# Recognition of a DUF4358 protein by a helical minibinder

A tyrosine sits on a loop of the DUF4358 domain-containing protein from an Oscillospiraceae bacterium, offering both an aromatic face and a hydroxyl group to a partner. The helices on either side carry leucines, and the rest of the site is rich in acidic and uncharged polar residues.

Target sequence: MKKILLLLTVLLLFLPSCKKETTLTPETAAERVLAEWAIPFVRADEDFVRTNFADLDGVKDAAVYLSEENDGTEFGFFALSDKSRLNEAQANIREYIASERQQVLSLAALYPGEELNARLSRYDSATVGTTGDLVYYFIAERDVAQRLLKGLKRAEP

Starting minibinder, 84 residues: NKAVEILEKVAEEIGQEAKDFRDNNPNPSLEEIEELMKEFDKKLDEAVEEVDKLSGDLKDRKIKKAIKDVRNTIDLIEKLRLKQ

Structure prediction before any mutation:
Amino acid sequence: MKKILLLLTVLLLFLPSCKKETTLTPETAAERVLAEWAIPFVRADEDFVRTNFADLDGVKDAAVYLSEENDGTEFGFFALSDKSRLNEAQANIREYIASERQQVLSLAALYPGEELNARLSRYDSATVGTTGDLVYYFIAERDVAQRLLKGLKRAEP
Amino acid sequence: NKAVEILEKVAEEIGQEAKDFRDNNPNPSLEEIEELMKEFDKKLDEAVEEVDKLSGDLKDRKIKKAIKDVRNTIDLIEKLRLKQ
């Protein structure tokens, strides 16, 4: 009786602690965002990542997803080999977002309308930061990105 | 970089041609839109051929980025025409 109760007590003490495990990988972090975000996405291939994010030195792994609606919505996660480069990586991602915004801004001068204005607004509300060992970005409405990140950081309960 | 300038100019020309098409064709048929997209695809292909002759290195990152930027411009114009 006491040994059974002790075993159950020890088991209960381990269950919550065992859920606080590992650093997410770019792929597993992206999978959790996809599970929460009911928008059709396609994963960007390796060539897309190399072409658009070549200035991110020391990228060990990456997962980037693009909206199939082609509405400017996208997100990505990067794992760096060298954490001393976290600020540089964030700055380079902000430059990527600025370049994409400039393209759309030039076209919006020719095609004024709600769709391009909404796309520009998503770029203006873009979120770049870090979570654990990952660098991330979201091109989306800011409240959407904040909710997705909050769910990600609570992952594993 | 002369190759990148060629591609940037092609993107600008495509944007202007799309605007001119819209201004002259307020209710285009699907076939007219398809013909315009074929013209833009051809302009990009011709620009890529010119760049290939000039640099000989279509795998250069800046050239690849510029080509993808022209493709993105074409794709966005097509999306916008279908919504008008």
């Amino acid at each position: 009786m006491k040994k059974i109760l002790l075993l159950l007590t020890v088991l209960l003490l381990f269950l919550p602690s065992c859920k606080k495990e590992t650093t997410l990988t770019p792929e597993t972090a992206a999978e959790r965002v996809l599970a929460e975000w009911a928008i059709p996405f396609v994963r960007a291939d390796e060539d897309f990542v190399r072409t658009n994010f070549a200035d991110l030195d020391g990228v060990k792994d990456a997962a980037v997803y693009l909206s199939e609606e082609n509405d400017g919505t996208e997100f990505g996660f990067f794992a760096l080999s060298d954490k001393s480069r976290l600020n540089e990586a964030q700055a380079n991602i902000r430059e990527y977002i600025a370049s994409e915004r400039q393209q759309v801004l030039s076209l919006a001068a020719l095609y004024p309308g709600e769709e391009l204005n909404a796309r520009l607004s998503r770029y203006d509300s873009a979120t770049v930061g870090t979570t654990g060992d990952l660098v991330y970005y979201f091109i989306a409405e800011r409240d959407v990105a904040q909710r997705l990140l909050k769910g990600l950081k609570r992952a594993e309960p | 970089n002369k190759a990148v300038e060629i591609l940037e100019k092609v993107a600008e020309e495509i944007g202007q041609e799309a605007k001119d098409f819209r201004d002259n064709n307020p209710n285009p048929s699907l076939e007219e839109i398809e013909e315009l997209m074929k013209e833009f695809d051809k302009k990009l292909d011709e620009a890529v051929e010119e760049v290939d002759k000039l640099s000989g290195d279509l795998k250069d990152r800046k050239i690849k980025k510029a080509i993808k930027d022209v493709r993105n411009t074409i794709d966005l114009i097509e999306k916008l025409r279908l919504k008008q």

All structures and binding changes described here come from computational assessment of predicted interfaces, not from measurement.

Helix 1 of the binder meets target L110 and Y111, while helix 3 runs across the site from target D47 to target E115. Each round applies substitutions to the template, meaning the best design so far. Target residues are labelled as such, and all others belong to the binder.

## 1. K65E, L76K, R81K

With K65E, L76K and R81K, predicted affinity falls sharply. In the template, K65 forms a salt bridge with target E100, L76 rests against target L107, L116 and R119, and R81 only grazes target Y111.

The variant cannot be placed reliably, so its contacts are unknown. Plausibly, E65 repels its former partner and K76 brings charge into a largely nonpolar patch. The starting design remains the template.

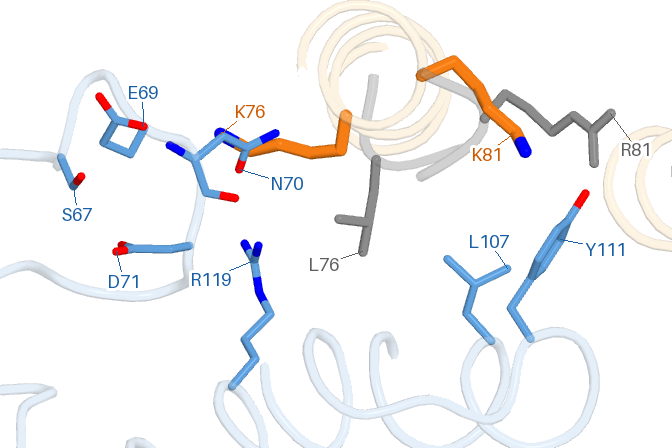
L76K and R81K are laid onto the earlier pose near target L107, Y111 and R119, with old side chains gray, new ones orange and target residues blue. In every panel, a dashed line is a polar contact in that particular model; the discussion ignores those that don't recur across predictions.

## 2. G15W, R61Q, I77S

The combination of G15W, R61Q and I77S ranks far worse and is dropped. Beforehand, G15 lies just within reach of target L110 and Y111, R61 leans on target T51 and A54, and I77 meets target L107. No dependable binding arrangement emerges afterward. Tryptophan may crowd the interface, while serine may be too small and polar to replace isoleucine.

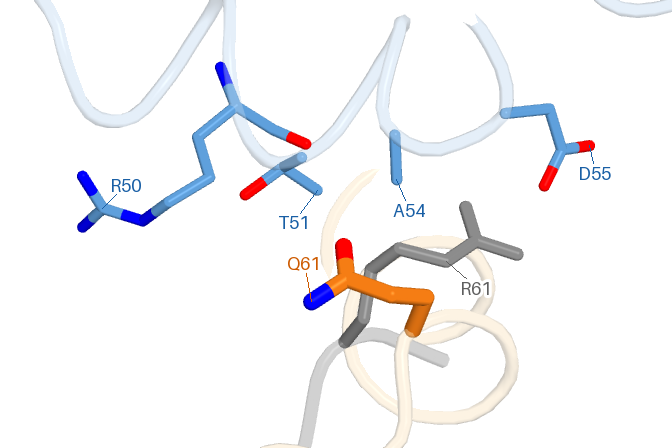
R61Q is shown beside target R50, T51, A54 and D55.

## 3. K19N, R61N

Together, K19N and R61N are predicted to diminish binding greatly, and the template stands. K19 ordinarily lies against target L110, as R61 does against target T51 and A54. Lysine and arginine have long hydrocarbon stems that asparagine lacks, so lost reach is a reasonable inference, although the variant's position on the target is uncertain.

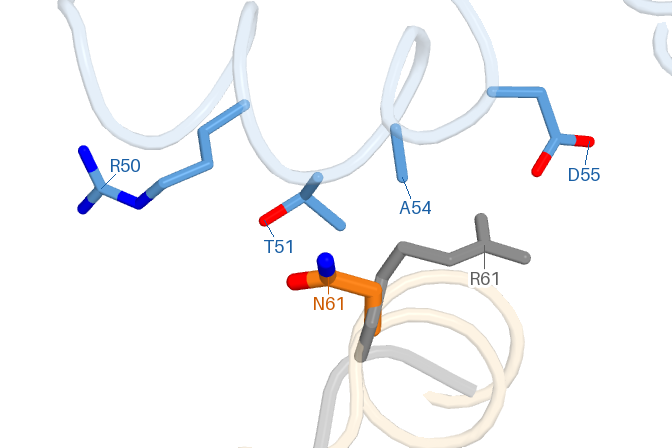
R61N appears with target R50, T51, A54 and D55.

## 4. A11Q, T73Y, K79Y

Predicted affinity rises with A11Q, T73Y and K79Y. Q11 hydrogen-bonds to target Q103, where alanine had no stable contact. Y73 reaches target L107, whereas threonine merely brushed target Q103.

Y79 gives up lysine's salt bridge to target E115 and its bonds to the backbone of target E69 and N70. It still lies against target N70 and E115, hydrogen-bonds to the latter, and removes a positive charge from beside target R119. Any of these changes could contribute, and all three substitutions enter the template.

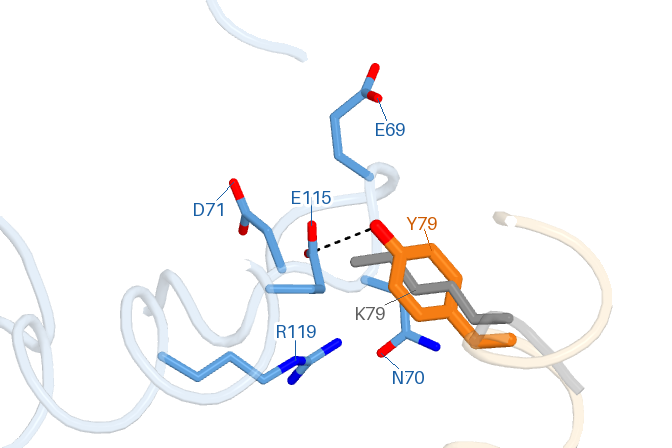
K79Y is shown among target E69, N70, D71, E115 and R119.

## 5. R61I, K65Q, L80H

A variant bearing R61I, K65Q and L80H is far inferior by the score. I61 retains contact with target A54 but loses arginine's hold on target T51 and its salt bridge to target D55. Q65 forfeits lysine's polar links to target N52 and E100.

H80 gains a hydrogen bond to target R119 but leaves target L107 and Y111. The salt bridges to target D47 also vanish, suggesting a widespread loosening. None of these substitutions is kept.

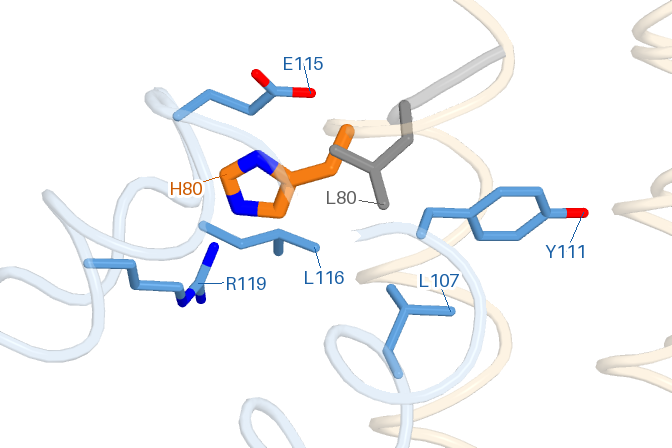
L80H is drawn with target L107, Y111, E115, L116 and R119.

## 6. A18T, K65E, D69T

Predicted affinity is much lower after A18T, K65E and D69T, so the template is unchanged. A18 normally sits against target Y111 and D69 against target Q103, but the variant yields no trustworthy pose for comparison. Although D69T removes an acid from near target E100, K65E introduces another in place of a salt-bridging lysine. Repulsion may contribute, as in round 1.

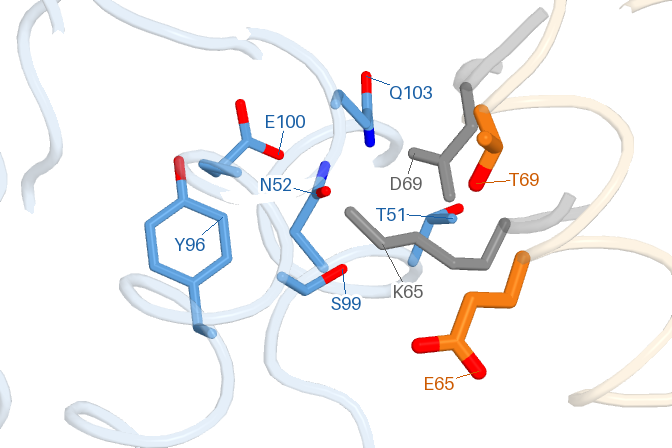
D69T and K65E appear near target N52, E100 and Q103.

## 7. Q11H, Y79S

Introducing Q11H and Y79S makes the design rank far worse. H11 fails to reproduce glutamine's hydrogen bond to target Q103. S79 only skims target N70 and loses tyrosine's packing and hydrogen bond with target E115, probably because its hydroxyl sits on so short a side chain. L76 also parts from target L116. The template keeps Q11 and Y79.

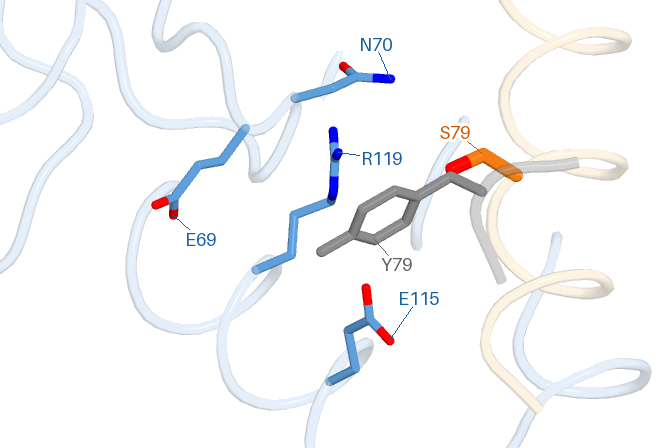
Y79S is shown with target E69, N70, E115 and R119.

## 8. L36T, K68Y, L80V

L36T, K68Y and L80V are jointly predicted to boost binding. Position 68 exchanges a salt bridge with target D47 and contact with target T51 for packing against target F48 and N52, where a ring may suit the neighbouring phenylalanine.

V80 keeps leucine's contacts with target Y111 and L116, though not those with target L107 and E115. Meanwhile L76 gains target V104, and R22 bonds to the backbone of target P112. Position 36 has no lasting target contact in either form. This variant becomes the template.

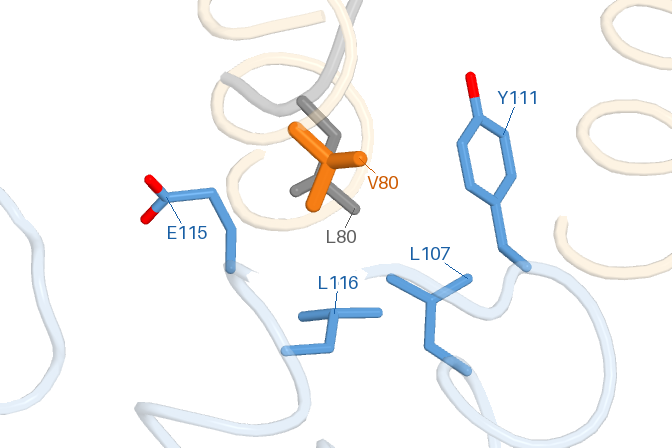
L80V appears beside target L107, Y111, E115 and L116.

## 9. E12A, L82K

E12A and L82K leave predicted affinity about the same. Neither position engages the target steadily before or after, which fits the result. Elsewhere, R81 settles against target Y111 while R22 loses its bond to target P112. The substitutions are not carried forward.

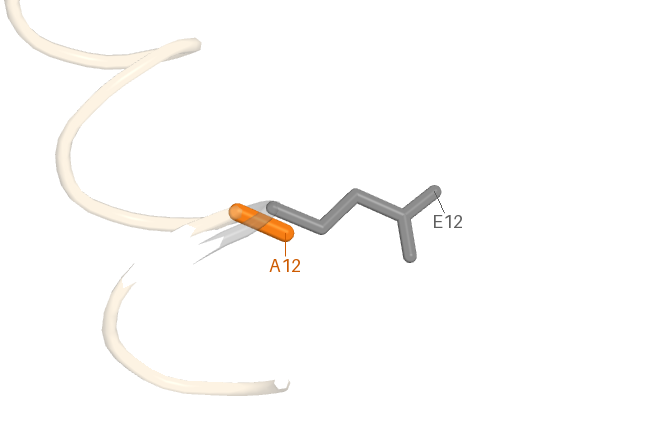
E12A is shown with no target residue close enough to draw.

## 10. R22I, D69F, Y73T

With R22I, D69F and Y73T, the design is markedly inferior by the score. I22 still touches target Y111 but cannot donate arginine's hydrogen bond to target P112. T73 trades packing against target L107 for a hydrogen bond to target Q103.

F69 preserves contact with target Q103 and removes a like-charge pairing with target E100. However, Q11 and K65 both lose their polar partners, which may outweigh that relief. The template stays.

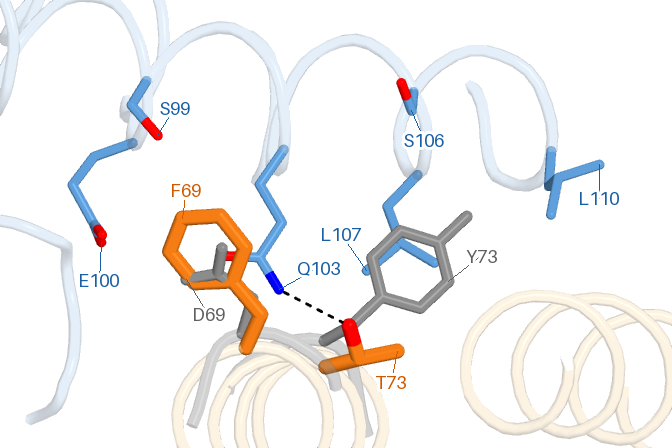
D69F and Y73T are drawn near target E100, Q103 and L107.

## 11. G15D, I77V, K83L

Predicted affinity falls steeply with G15D, I77V and K83L. Valine, a carbon shorter than isoleucine, scarcely reaches target L107. D15 remains marginal to target L110, and L83 meets target E115 as lysine did.

Helix 1 loses Q11's and R22's hydrogen bonds and A18's packing, although new contacts appear, including a backbone bond from A18 to target Y111. These mixed changes only partly explain so large a fall. The variant is set aside.

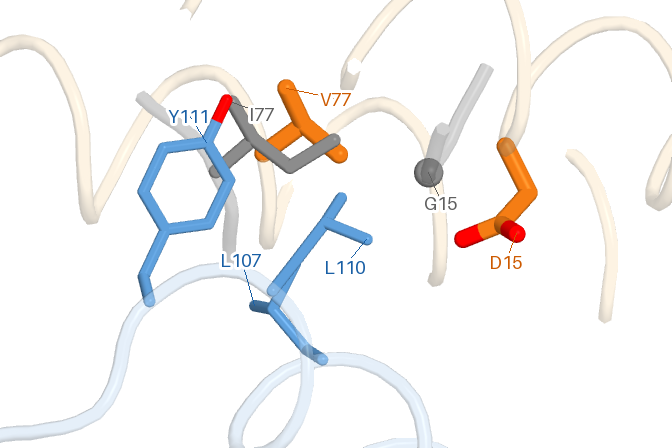
I77V and G15D appear with target L107, L110 and Y111.

## 12. N72D, Y73T, Y79R

The set N72D, Y73T and Y79R ranks far worse, leaving the template in place. D72 puts a negative charge near target E100, and T73 loses the ring's contact with target L107. R79 behaves much like the original lysine, forming a salt bridge with target E115 while approaching the positive target R119. The new bridge apparently cannot offset the added repulsion and lost packing.

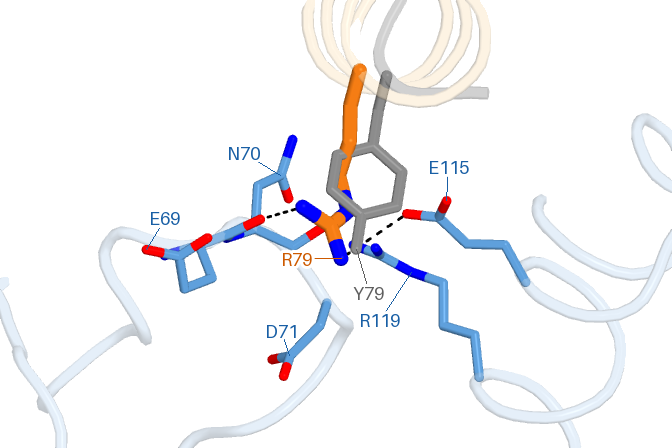
Y79R is shown among target E69, N70, D71, E115 and R119.

## 13. N72G, R81M

N72G and R81M give a design that is superior by the score. M81 lies against target Y111, which arginine only brushed, and methionine's flexible, sulfur-containing chain generally suits an aromatic face. G72 relinquishes a faint contact with target E100. The new packing is a plausible cause, but the effects are not separated, and both substitutions join the template.

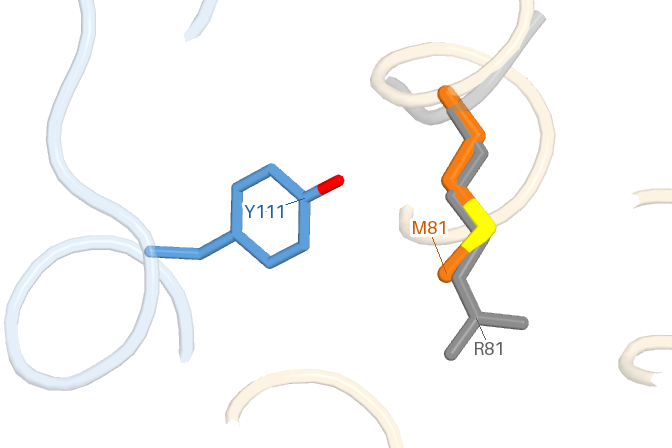
R81M is drawn beside target Y111.

## 14. K64Y, Y79E

K64Y paired with Y79E is predicted to diminish binding severely. Y64 rests on target T51 at the cost of lysine's salt bridge to target D47. E79 abandons packing with target N70 and D71 and replaces a hydrogen bond to target E115 with a like-charge encounter. Both changes seem ill matched to these acidic regions, and neither is retained.

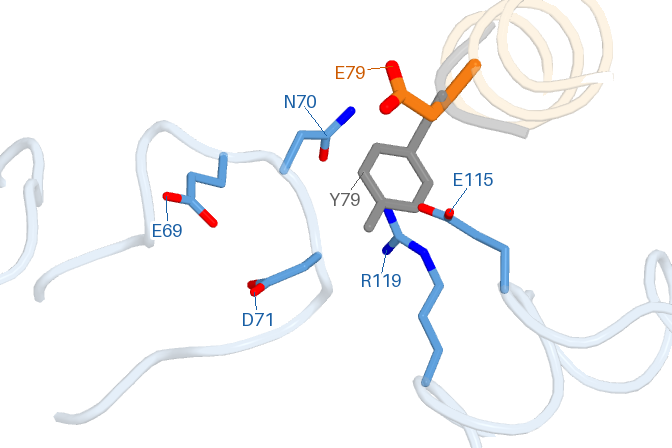
Y79E appears with target E69, N70, D71, E115 and R119.

## 15. R61L, Y68A, D69F

For R61L, Y68A and D69F, predicted affinity is lower. L61 loses arginine's bond to the backbone of target T51. A68 loses the hydrogen bonds that tyrosine now makes to target D47 and F48, along with its packing against target F48 and T51.

F69 spreads over target S99, E100 and Q103, but K65 loses its polar links, as it did alongside F69 in round 10. The added surface seems insufficient compensation, and the template holds.

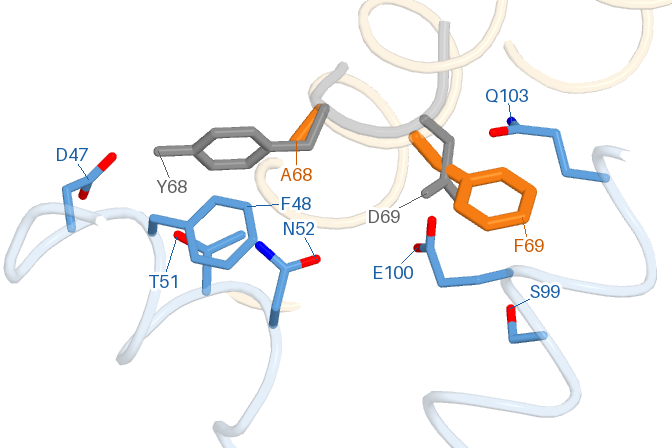
D69F and Y68A are shown near target D47, F48, T51, E100 and Q103.

## 16. K65R, L76M

The variant with K65R and L76M ranks about level with the template and is not adopted. M76 preserves leucine's contacts with target V104, L107, L116 and R119 and adds target Q103. R65 loses lysine's bonds to target N52 and E100. The changes may offset each other, or both may matter little.

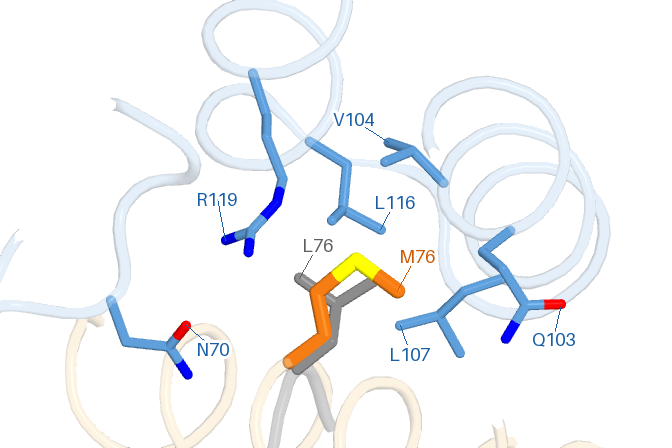
L76M is drawn among target Q103, V104, L107, L116 and R119.

## 17. K19A, K64T, Q84M

After K19A, K64T and Q84M, predicted affinity falls. A19 still meets target L110, but T64 loses the salt bridge to target D47, and M84 loses glutamine's hydrogen bond to target Y111. R61 and Y68 also shed hydrogen bonds. These polar losses offer a likely explanation, and the template is retained.

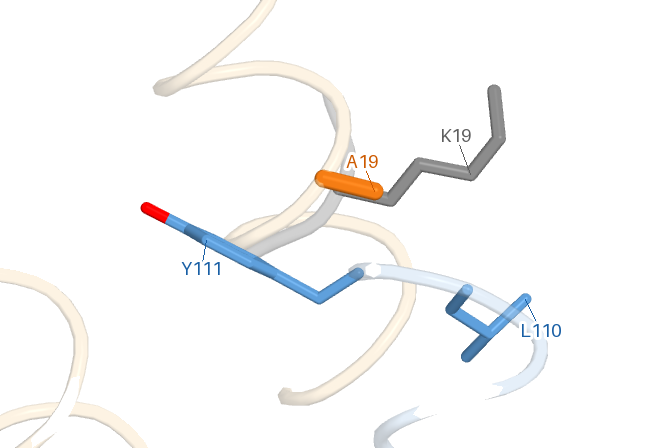
K19A appears beside target L110 and Y111.

## 18. Y79H, V80E, K83F

Y79H, V80E and K83F together rank worse. H79 lies against target N70 and E115 but lacks tyrosine's hydrogen bond, and F83 has less contact with target E115 than lysine did. E80 gains bonds to the backbone of target E115 and L116, yet placing a carboxylate beside target Y111 and L116 may carry a desolvation cost. The substitutions are discarded.

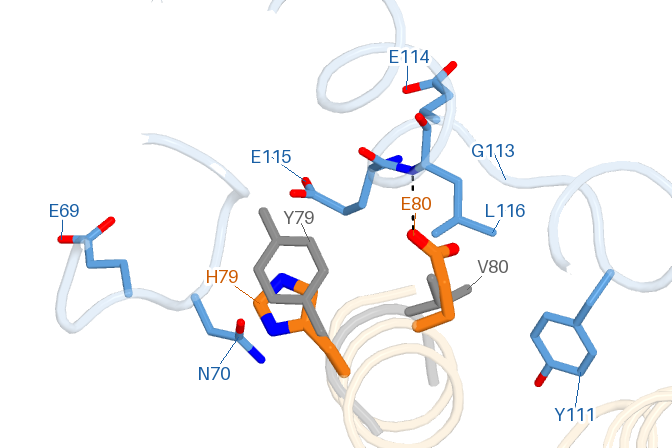
Y79H and V80E are shown with target N70, Y111, E115 and L116.

## The final design and what the target favors

The best design is the template from round 13, which ranks far better than the start. It carries A11Q, L36T, K68Y, N72G, T73Y, K79Y, L80V and R81M.

Final sequence: NKAVEILEKVQEEIGQEAKDFRDNNPNPSLEEIEETMKEFDKKLDEAVEEVDKLSGDLKDRKIKKAIYDVRGYIDLIEYVMLKQ

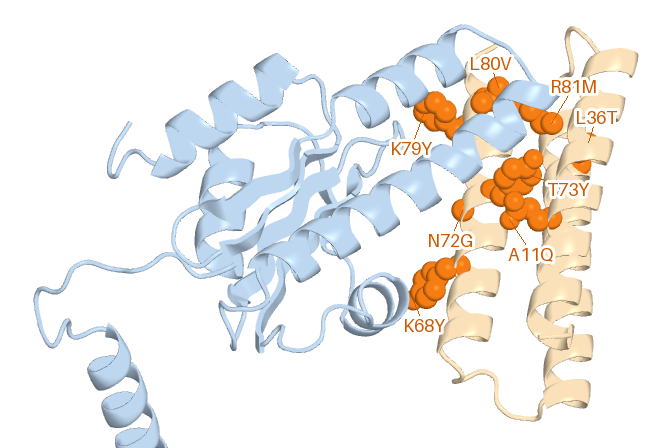
The whole final complex has the target in pale blue, the binder in pale orange and side chains that differ from the start as orange spheres.

Because substitutions always come in groups, preferences at single positions remain inferences. The predictions favor nonpolar coverage of target V104, L107, Y111 and L116, supplied by Y73, leucine or methionine at 76, I77, V80 and M81. They also favor tyrosines at 68 and 79, where one side chain can both pack and hydrogen-bond: Y68 with target F48 and D47, and Y79 with target N70 and E115.

Around this core, the favored design keeps long basic side chains, with R61 at target T51, K64 at target D47 and K65 at target E100, although arginine appears tolerable at 65. Q11, R22 and Q84 add hydrogen bonds to target Q103, P112 and Y111, respectively.

The predictions disfavor designs that put acids at 65, 72 or 79, introduce charge at 76 or 80, or shorten the side chains at 61, 68, 73, 77 or 79. Every variant replacing D69 also ranks worse, so its proximity to target E100 is not in itself a reason to remove it.